The target is a TfoX C-terminal domain-containing protein from Pseudomonadota: MTASPPEDPPLRALPNLGPASERMLHAAGICTPAALRALGAVPAFVAVRQVGQQPSLNLLWALEGALSGRDWKAVALHERTALLMQLEDLSTRNFPWVYK

The starting binder is a nanobody of 125 residues: EVQLLESGGGEVQPGGSLRLSCAASGFTPSASVMSWYRQAPGKQREWVSTISEDGSTSYAESVKGRFTISRDNAKNTLYLQMSSLRAEDTAVYYCAKPSLLIIPSTGRKVLIFYWGQGTLVTVKP

Predicted complex (target, then binder):
Amino acid sequence: MTASPPEDPPLRALPNLGPASERMLHAAGICTPAALRALGAVPAFVAVRQVGQQPSLNLLWALEGALSGRDWKAVALHERTALLMQLEDLSTRNFPWVYK
Amino acid sequence: EVQLLESGGGEVQPGGSLRLSCAASGFTPSASVMSWYRQAPGKQREWVSTISEDGSTSYAESVKGRFTISRDNAKNTLYLQMSSLRAEDTAVYYCAKPSLLIIPSTGRKVLIFYWGQGTLVTVKP
């Protein structure tokens, strides 16, 4: 065991995010900032929605802001159209839940 | 390939306890996120609990304090210890594993979920 584990902040400690966002991300299986960064804001938002958490678009702005170091209001003002286009592109009904 | 098989469901009196198991194969459970979901008759599937890669846990508010998620990495098995069961806990319980998929045609990332077939828990009145 290393002397102490490195500090990874919890998701709720990232800019723009809080306990409610964290619970939605945990429900989608996204448990760490590293996992969120690897997946990206739009795919994370889609995953949260697909597991039935019913997030508002404010979550999408918040996730993008957390990853890019910007306030969610600036994201909503300046990147809305680009993010919604990515969301539409990814939100096809051809990504099925897989039963094993 | 990923395979998940739930077991341990059954009938129980209110206030009783059950332990559900999910036998997992096709991945390294100690490095993976795993979750429990449930679906009551006529309702949508709802999140119950998640255990993360580092072993930290989280719970839906409706089960916090009554259910405990854990895993045994030597047996590749996920558990849900349920106590103080109530009628509203009656449901089919599923274990789930999220996985990252990159869509070959676009290179875009999605998170897909592998589900088991479920195990029924009935809390009798």
């Amino acid at each position: 065991m290393t002397a102490s584990p490195p500090e990874d902040p919890p998701l709720r400690a990232l800019p723009n995010l809080g306990p409610a966002s964290e619970r939605m991300l945990h429900a989608a299986g996204i448990c760490t900032p590293a996992a969120l960064r690897a997946l990206g804001a739009v795919p994370a938002f889609v995953a949260v929605r697909q597991v039935g958490q019913q997030p508002s678009l404010n979550l999408l702005w918040a996730l993008e802001g957390a990853l890019s170091g910007r306030d969610w209001k600036a994201v909503a003002l300046h990147e809305r159209t680009a993010l919604l286009m990515q969301l539409e592109d990814l939100s096809t009904r051809n990504f099925p839940w897989v039963y094993k | 390939e990923v395979q998940l098989l739930e077991s341990g469901g059954g009938e129980v009196q209110p206030g009783g306890s059950l332990r559900l198991s999910c036998a997992a194969s096709g991945f390294t459970p100690s490095a993976s996120v795993m979750s429990w979901y449930r679906q009551a008759p006529g309702k949508q599937r709802e999140w119950v609990s998640t255990i993360s890669e580092d072993g930290s846990t989280s719970y839906a508010e409706s089960v916090k304090g009554r259910f405990t998620i854990s895993r045994d990495n030597a047996k590749n098995t996920l558990y849900l210890q349920m106590s103080s069961l109530r009628a509203e806990d009656t449901a089919v319980y599923y274990c789930a594993k999220p996985s990252l998929l990159i869509i070959p045609s676009t290179g875009r990332k999605v998170l897909i979920f592998y589900w088991g077939q479920g195990t029924l828990v009935t809390v009798k009145p």

The site combines largely helical stretches between the target's Arg23 and Gln53 with its far end, where a helix bearing Asp89 and Leu90 leads to a short strand, Trp97 to Tyr99. The nanobody meets it with framework residues and all three binding loops, CDR1, CDR2 and CDR3.

Numbering runs sequentially along each chain, following no antibody scheme, and every change is in the nanobody. All structures and outcomes here are computed predictions, and none comes from an experiment.

## Proline 98 to asparagine

What verdict describes the predicted effect on binding of changing proline 98 to asparagine? Decline, and a large one. Pro98 in CDR3 only grazes the target's Ala28 and Gly29, yet the mutant cannot be placed reliably on the target. Proline restricts the backbone, so its job may be to hold the loop in shape.

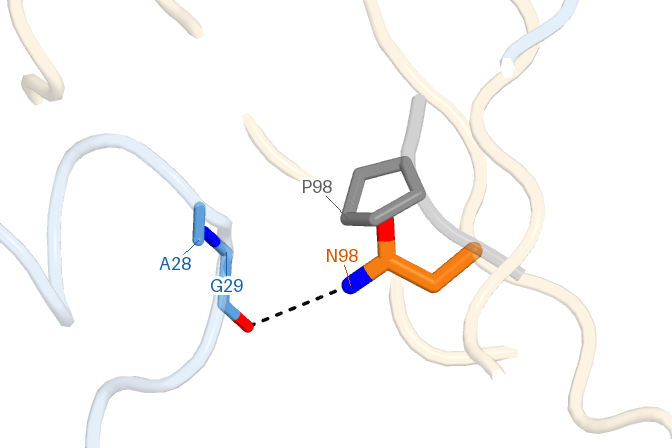
Proline 98 to asparagine beside target Ala28 and Gly29, with the old side chain gray, the new one orange and target residues blue. The close-ups each come from a single predicted structure, whose polar contacts are dashed; the text goes by what most predictions agree on, which may be fewer bonds.

## Phenylalanine 113 to asparagine

Suppose we change phenylalanine 113 to asparagine: is binding predicted to drop? Yes, sharply. Phe113 in CDR3 rests against the target's Ala28, Val51 and Trp97, and its backbone pairs with that of target Val98. The mutant has no dependable binding arrangement, probably because a small polar amide cannot fill this hydrophobic space.

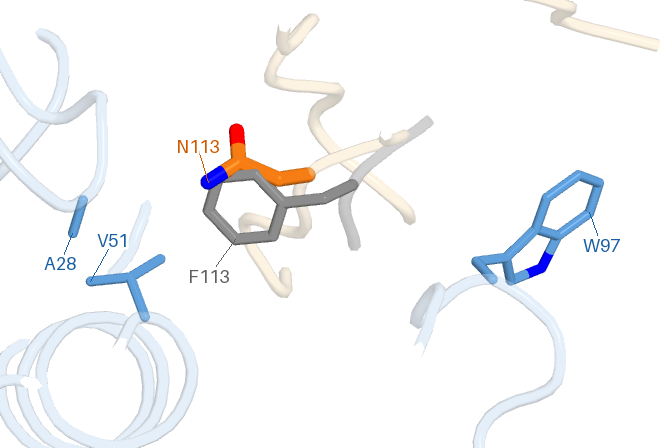
Phenylalanine 113 to asparagine, with target Ala28, Val51 and Trp97.

## Phenylalanine 113 to tyrosine

Should phenylalanine 113 to tyrosine count as a gain in predicted binding? Yes, and this mutant becomes the running best. The ring keeps its contacts, while the added hydroxyl forms a hydrogen bond to the backbone of target Ala28. That bond plausibly explains the gain, which comes despite a lost salt bridge between binder Glu1 and target Lys100.

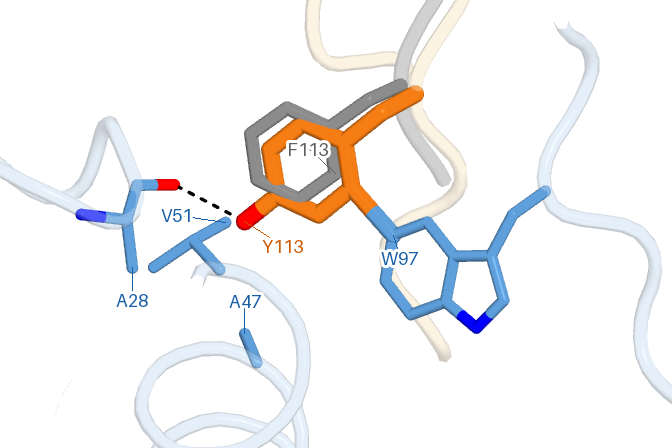
Phenylalanine 113 to tyrosine among target Ala28, Ala47, Val51 and Trp97.

## Proline 98 to leucine

True or false: changing proline 98 to leucine gives weaker modelled binding than the running best? True, far weaker. Leucine lies against target Gly29, but the binder's Val33, Thr50 and Ser52 lose their respective contacts with the target's Gly29, His26 and Cys31. Polar and hydrophobic replacements both fare badly, which suggests that proline's geometry is what matters.

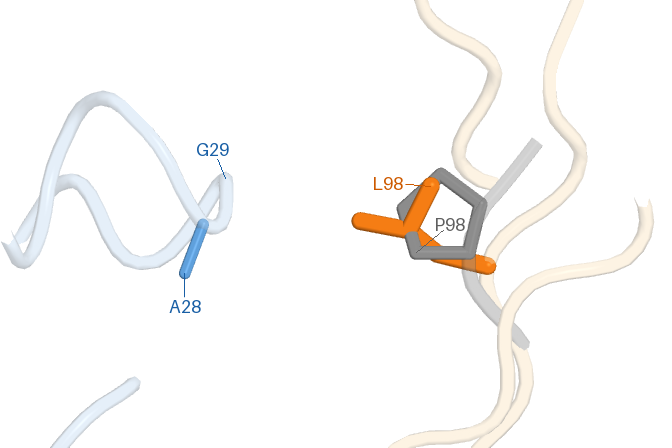
Proline 98 to leucine near target Ala28 and Gly29.

## Valine 110 to asparagine

What does changing valine 110 to asparagine do to predicted affinity? It lowers it greatly. Val110 in CDR3 nestles against the target's Leu90 and Phe95, and with asparagine no convincing complex emerges. An amide there would probably give up water without finding hydrogen-bond partners in return.

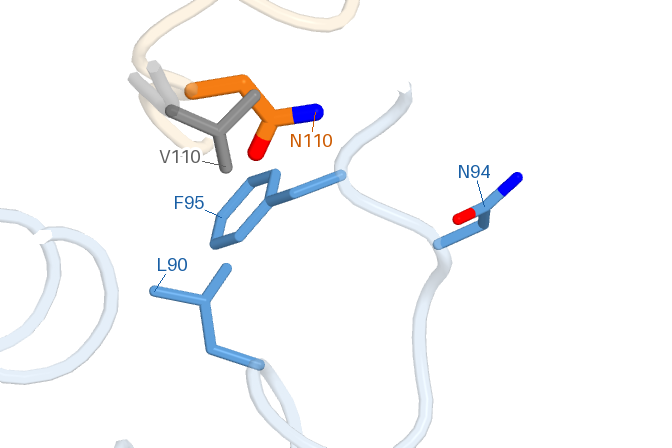
Valine 110 to asparagine, with target Leu90, Asn94 and Phe95.

## Serine 58 to glutamine

What is expected of binding when we change serine 58 to glutamine? Decline, by a wide margin. Ser58 in CDR2 both touches and hydrogen-bonds to target His26. Glutamine keeps the touch but loses the bond, and binder Trp47 also loses contact with that histidine. The longer side chain seems to overshoot a closely spaced partner.

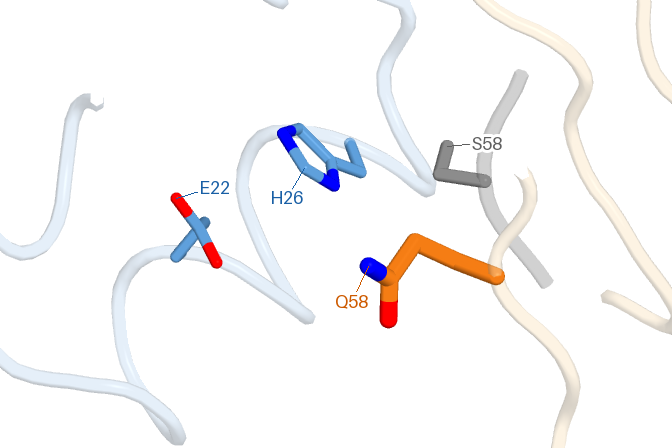
Serine 58 to glutamine beside target Glu22 and His26.

## Tyrosine 114 to histidine

If we change tyrosine 114 to histidine, is binding predicted to drop? No, it stays about level, and the running best keeps tyrosine. Tyr114 in CDR3 leans on target Val98, which histidine only brushes, while binder Ile103 picks up a contact with target Arg93. A smaller aromatic ring appears adequate here.

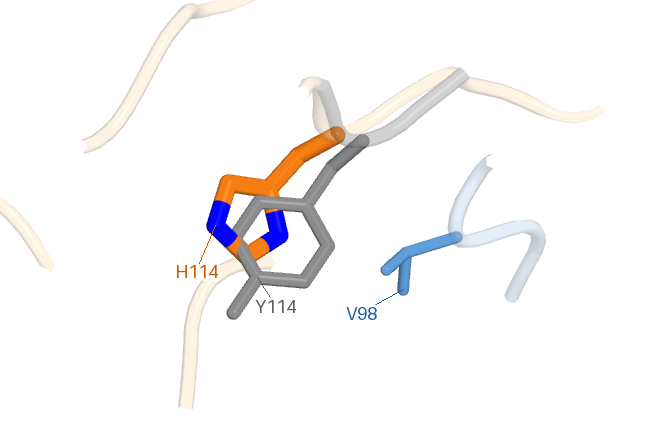
Tyrosine 114 to histidine next to target Val98.

## Lysine 109 to leucine

Does changing lysine 109 to leucine earn a gain in computed binding? No, it brings a heavy loss. Lys109 in CDR3 lies along target Leu39 and hydrogen-bonds to the backbone of target Ala38, whereas the mutant finds no trustworthy placement. Leucine offers hydrocarbon but lacks lysine's reach and polar tip, which may be needed here.

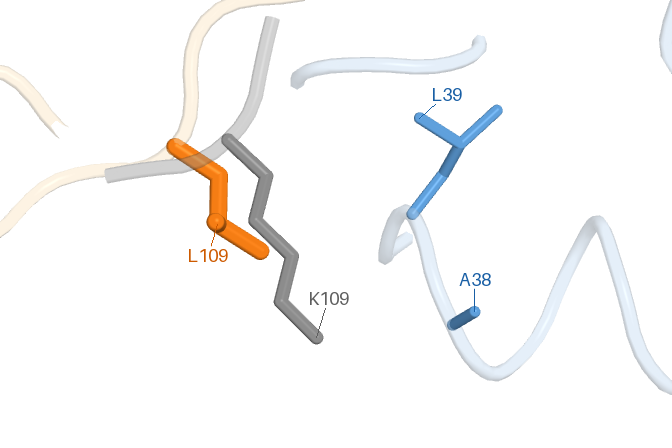
Lysine 109 to leucine, with target Ala38 and Leu39.

## Leucine 111 to tryptophan

Is it true that changing leucine 111 to tryptophan loosens predicted binding relative to the running best? It is, and by a lot. Leu111 in CDR3 fits among the target's Ile30, Leu39 and Ala47. With tryptophan the nanobody's position becomes uncertain, probably because the double ring is too bulky for this hydrophobic pocket.

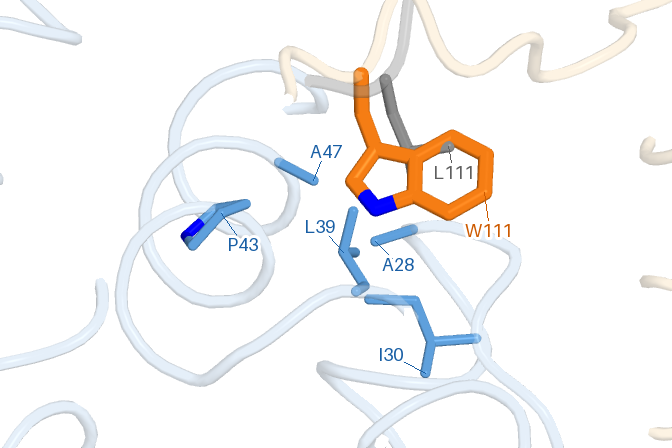
Leucine 111 to tryptophan, with the mutant laid onto the earlier design's pose among target Ala28, Ile30, Leu39, Pro43 and Ala47.

## Tyrosine 114 to leucine

How does modelled affinity respond to changing tyrosine 114 to leucine? It falls. Tyrosine's contact with target Val98 disappears, and leucine makes no lasting contact of its own, although binder Ile103 again reaches target Arg93. Hydrophobic character alone seems a poor substitute for a flat ring.

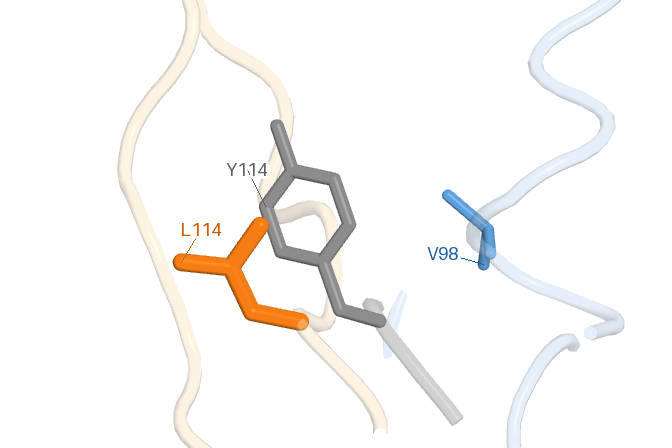
Tyrosine 114 to leucine beside target Val98.

## Proline 29 to phenylalanine

Which verdict sums up predicted binding after changing proline 29 to phenylalanine? Improvement, so Phe29 joins Tyr113 in the running best. Neither residue at this CDR1 position keeps contact with the target, though binder Ile112 now meets target Pro96. An indirect effect on loop shape is possible, but the contacts do not establish the cause.

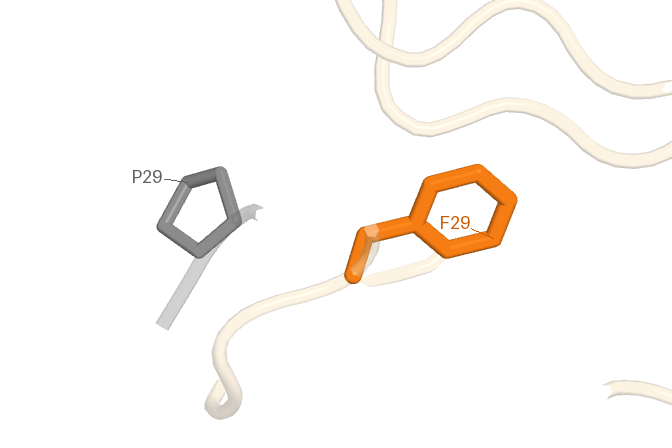
Proline 29 to phenylalanine, with the old binder laid onto the new pose and no target residue close enough to draw.

## Tyrosine 114 to serine

Assume we change tyrosine 114 to serine: should we expect binding to drop? Yes, it is predicted to weaken. In the running best, Tyr114 touches the target's Val98 and Lys100, and serine holds neither. Binder Trp115 also loses its backbone bond to target Val98, while binder Val110 and Ile112 part from target Leu90 and Pro96. The ring may help seat this whole stretch.

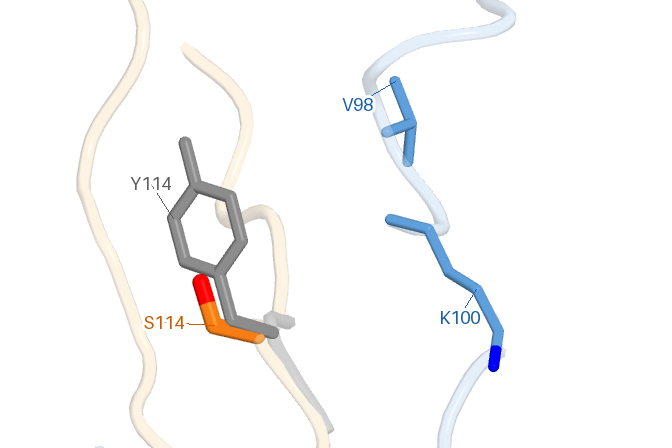
Tyrosine 114 to serine, with target Val98 and Lys100.

## Tyrosine 113 to phenylalanine

Can tyrosine 113 to phenylalanine be called a gain in modelled binding? No, it is a large loss. The hydrogen bond to the backbone of target Ala28 goes, along with this residue's contacts to target Pro96 and Trp97. This reversal, made with Phe29 present, supports the idea that the hydroxyl anchors the ring.

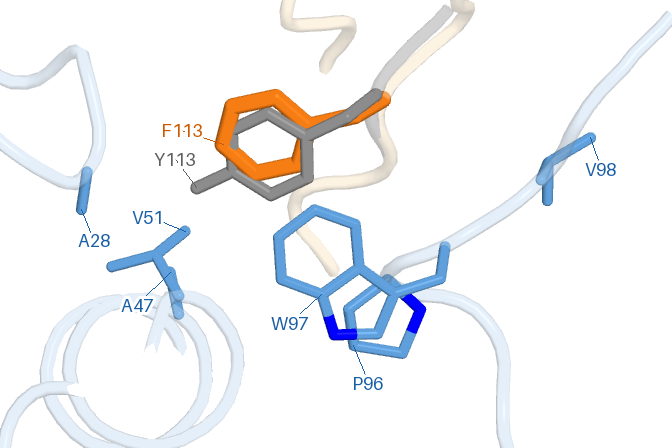
Tyrosine 113 to phenylalanine among target Ala28, Ala47, Val51, Pro96, Trp97 and Val98.

## Serine 99 to tyrosine

True or false: changing serine 99 to tyrosine leaves predicted binding weaker than that of the running best? True, and much weaker. Neither side chain at this CDR3 position consistently reaches the target, but binder Ile112 and Gln117 lose touch with target Pro96 and Tyr99. The large ring may distort the loop, though the contacts hardly explain so big a fall.

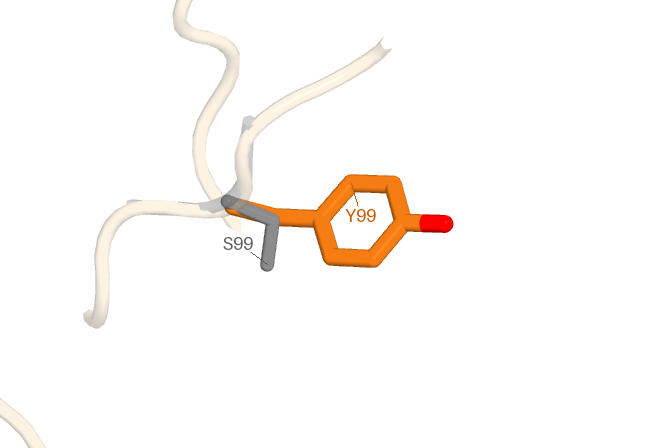
Serine 99 to tyrosine, with no target residue near enough to show.

## Tyrosine 114 to glutamate

What happens to computed affinity on changing tyrosine 114 to glutamate? It goes down. Where tyrosine rests on the target's Val98 and Lys100, glutamate merely skims the lysine and forms no salt bridge. Binder Tyr113 and Trp115 both lose backbone bonds to target Val98, which new packing elsewhere apparently cannot offset. A nearby opposite charge does not guarantee a useful pair.

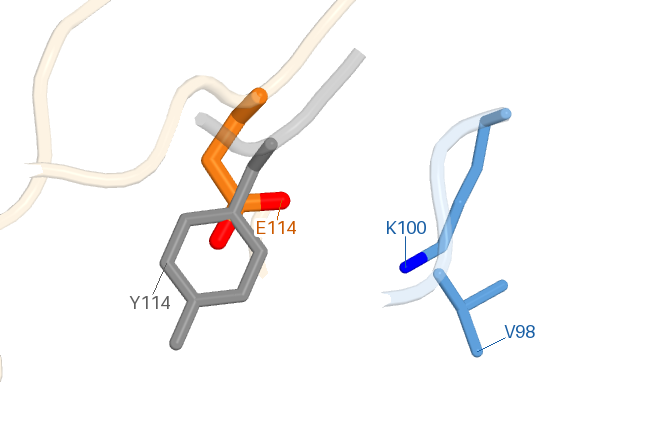
Tyrosine 114 to glutamate beside target Val98 and Lys100.

## Arginine 108 to tyrosine

What effect on binding is predicted for arginine 108 to tyrosine? None, or nearly so, and arginine stays. Arg108 in CDR3 forms a salt bridge with target Asp89 and touches target Leu90. Tyrosine hydrogen-bonds to the same aspartate and lies against both residues and target Arg93, apparently an even trade of charge for packing.

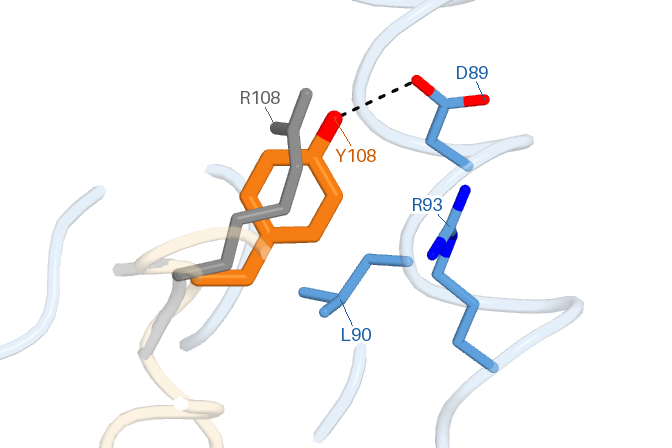
Arginine 108 to tyrosine, with target Asp89, Leu90 and Arg93.

## Leucine 101 to valine

Say we change leucine 101 to valine: does predicted binding drop? No, it holds roughly steady, and the change is not carried forward. Neither residue at this CDR3 position has a persistent target contact, so trimming it probably costs little. Neighbouring binder Leu100 gains a contact with target Leu39, without evident benefit.

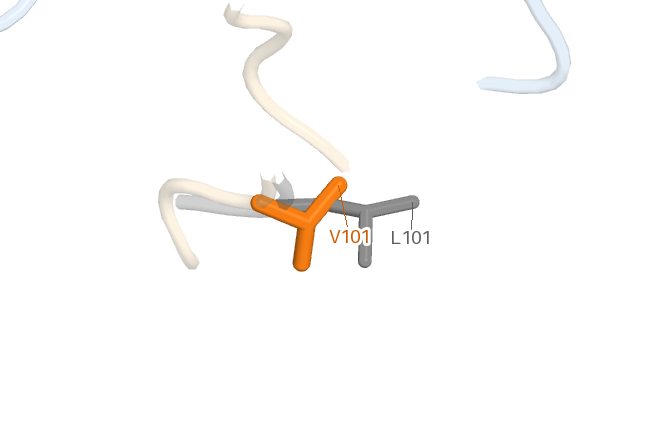
Leucine 101 to valine, with no target residue within drawing distance.

## Tyrosine 113 to aspartate

Should tyrosine 113 to aspartate be considered a gain in predicted binding? No, it is a severe loss. Tyr113 sits among the target's Ala28, Val51, Pro96 and Trp97, and the mutant yields no credible complex. Aspartate removes the ring and would put a charge in largely nonpolar surroundings, both likely to be costly.

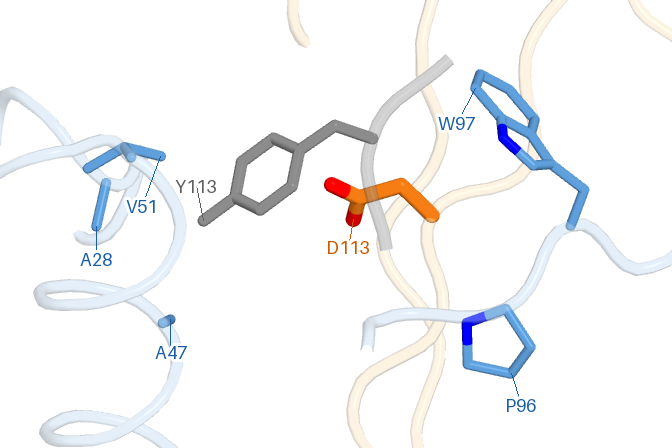
Tyrosine 113 to aspartate among target Ala28, Ala47, Val51, Pro96 and Trp97.

## What the target asks of a binder

The best design overall carries proline 29 to phenylalanine and phenylalanine 113 to tyrosine: EVQLLESGGGEVQPGGSLRLSCAASGFTFSASVMSWYRQAPGKQREWVSTISEDGSTSYAESVKGRFTISRDNAKNTLYLQMSSLRAEDTAVYYCAKPSLLIIPSTGRKVLIYYWGQGTLVTVKP

It is predicted to bind far better than the start, with moderate confidence in the modelled interface.

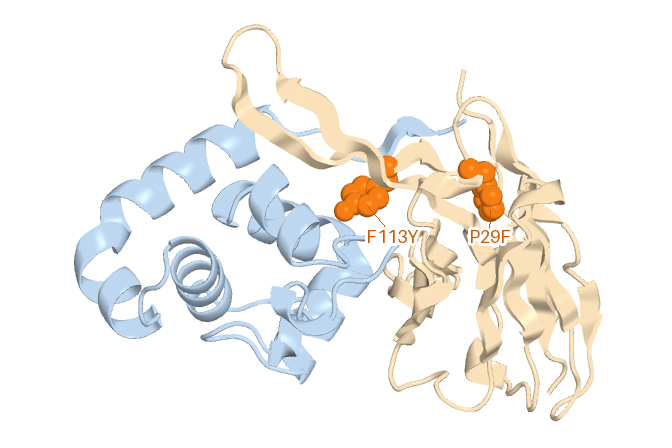
The whole final complex, with the target pale blue, the binder pale orange and its changed side chains, Phe29 and Tyr113, as orange spheres.

The predictions favor an interface carried chiefly by binder positions 108 to 115. Position 113 does best with tyrosine, whose ring covers hydrophobic surface while its hydroxyl reaches the backbone of target Ala28. Compact hydrophobic side chains suit 110 and 111, and lysine suits 109. Position 114 prefers a ring, tyrosine or histidine, between neighbours that pair with the target's backbone. At 108, either arginine or tyrosine can engage target Asp89.

Elsewhere in the binder, the predictions favor a small hydrogen-bonding serine at 58, facing target His26. They also favor Pro98, Ser99 and Phe29, which have little or no target contact and may act through loop shape.

They weigh against small polar side chains at 110 or 113, extra bulk at 58, 99 or 111, leucine at 109, losing the ring at 114, and replacing the proline at 98.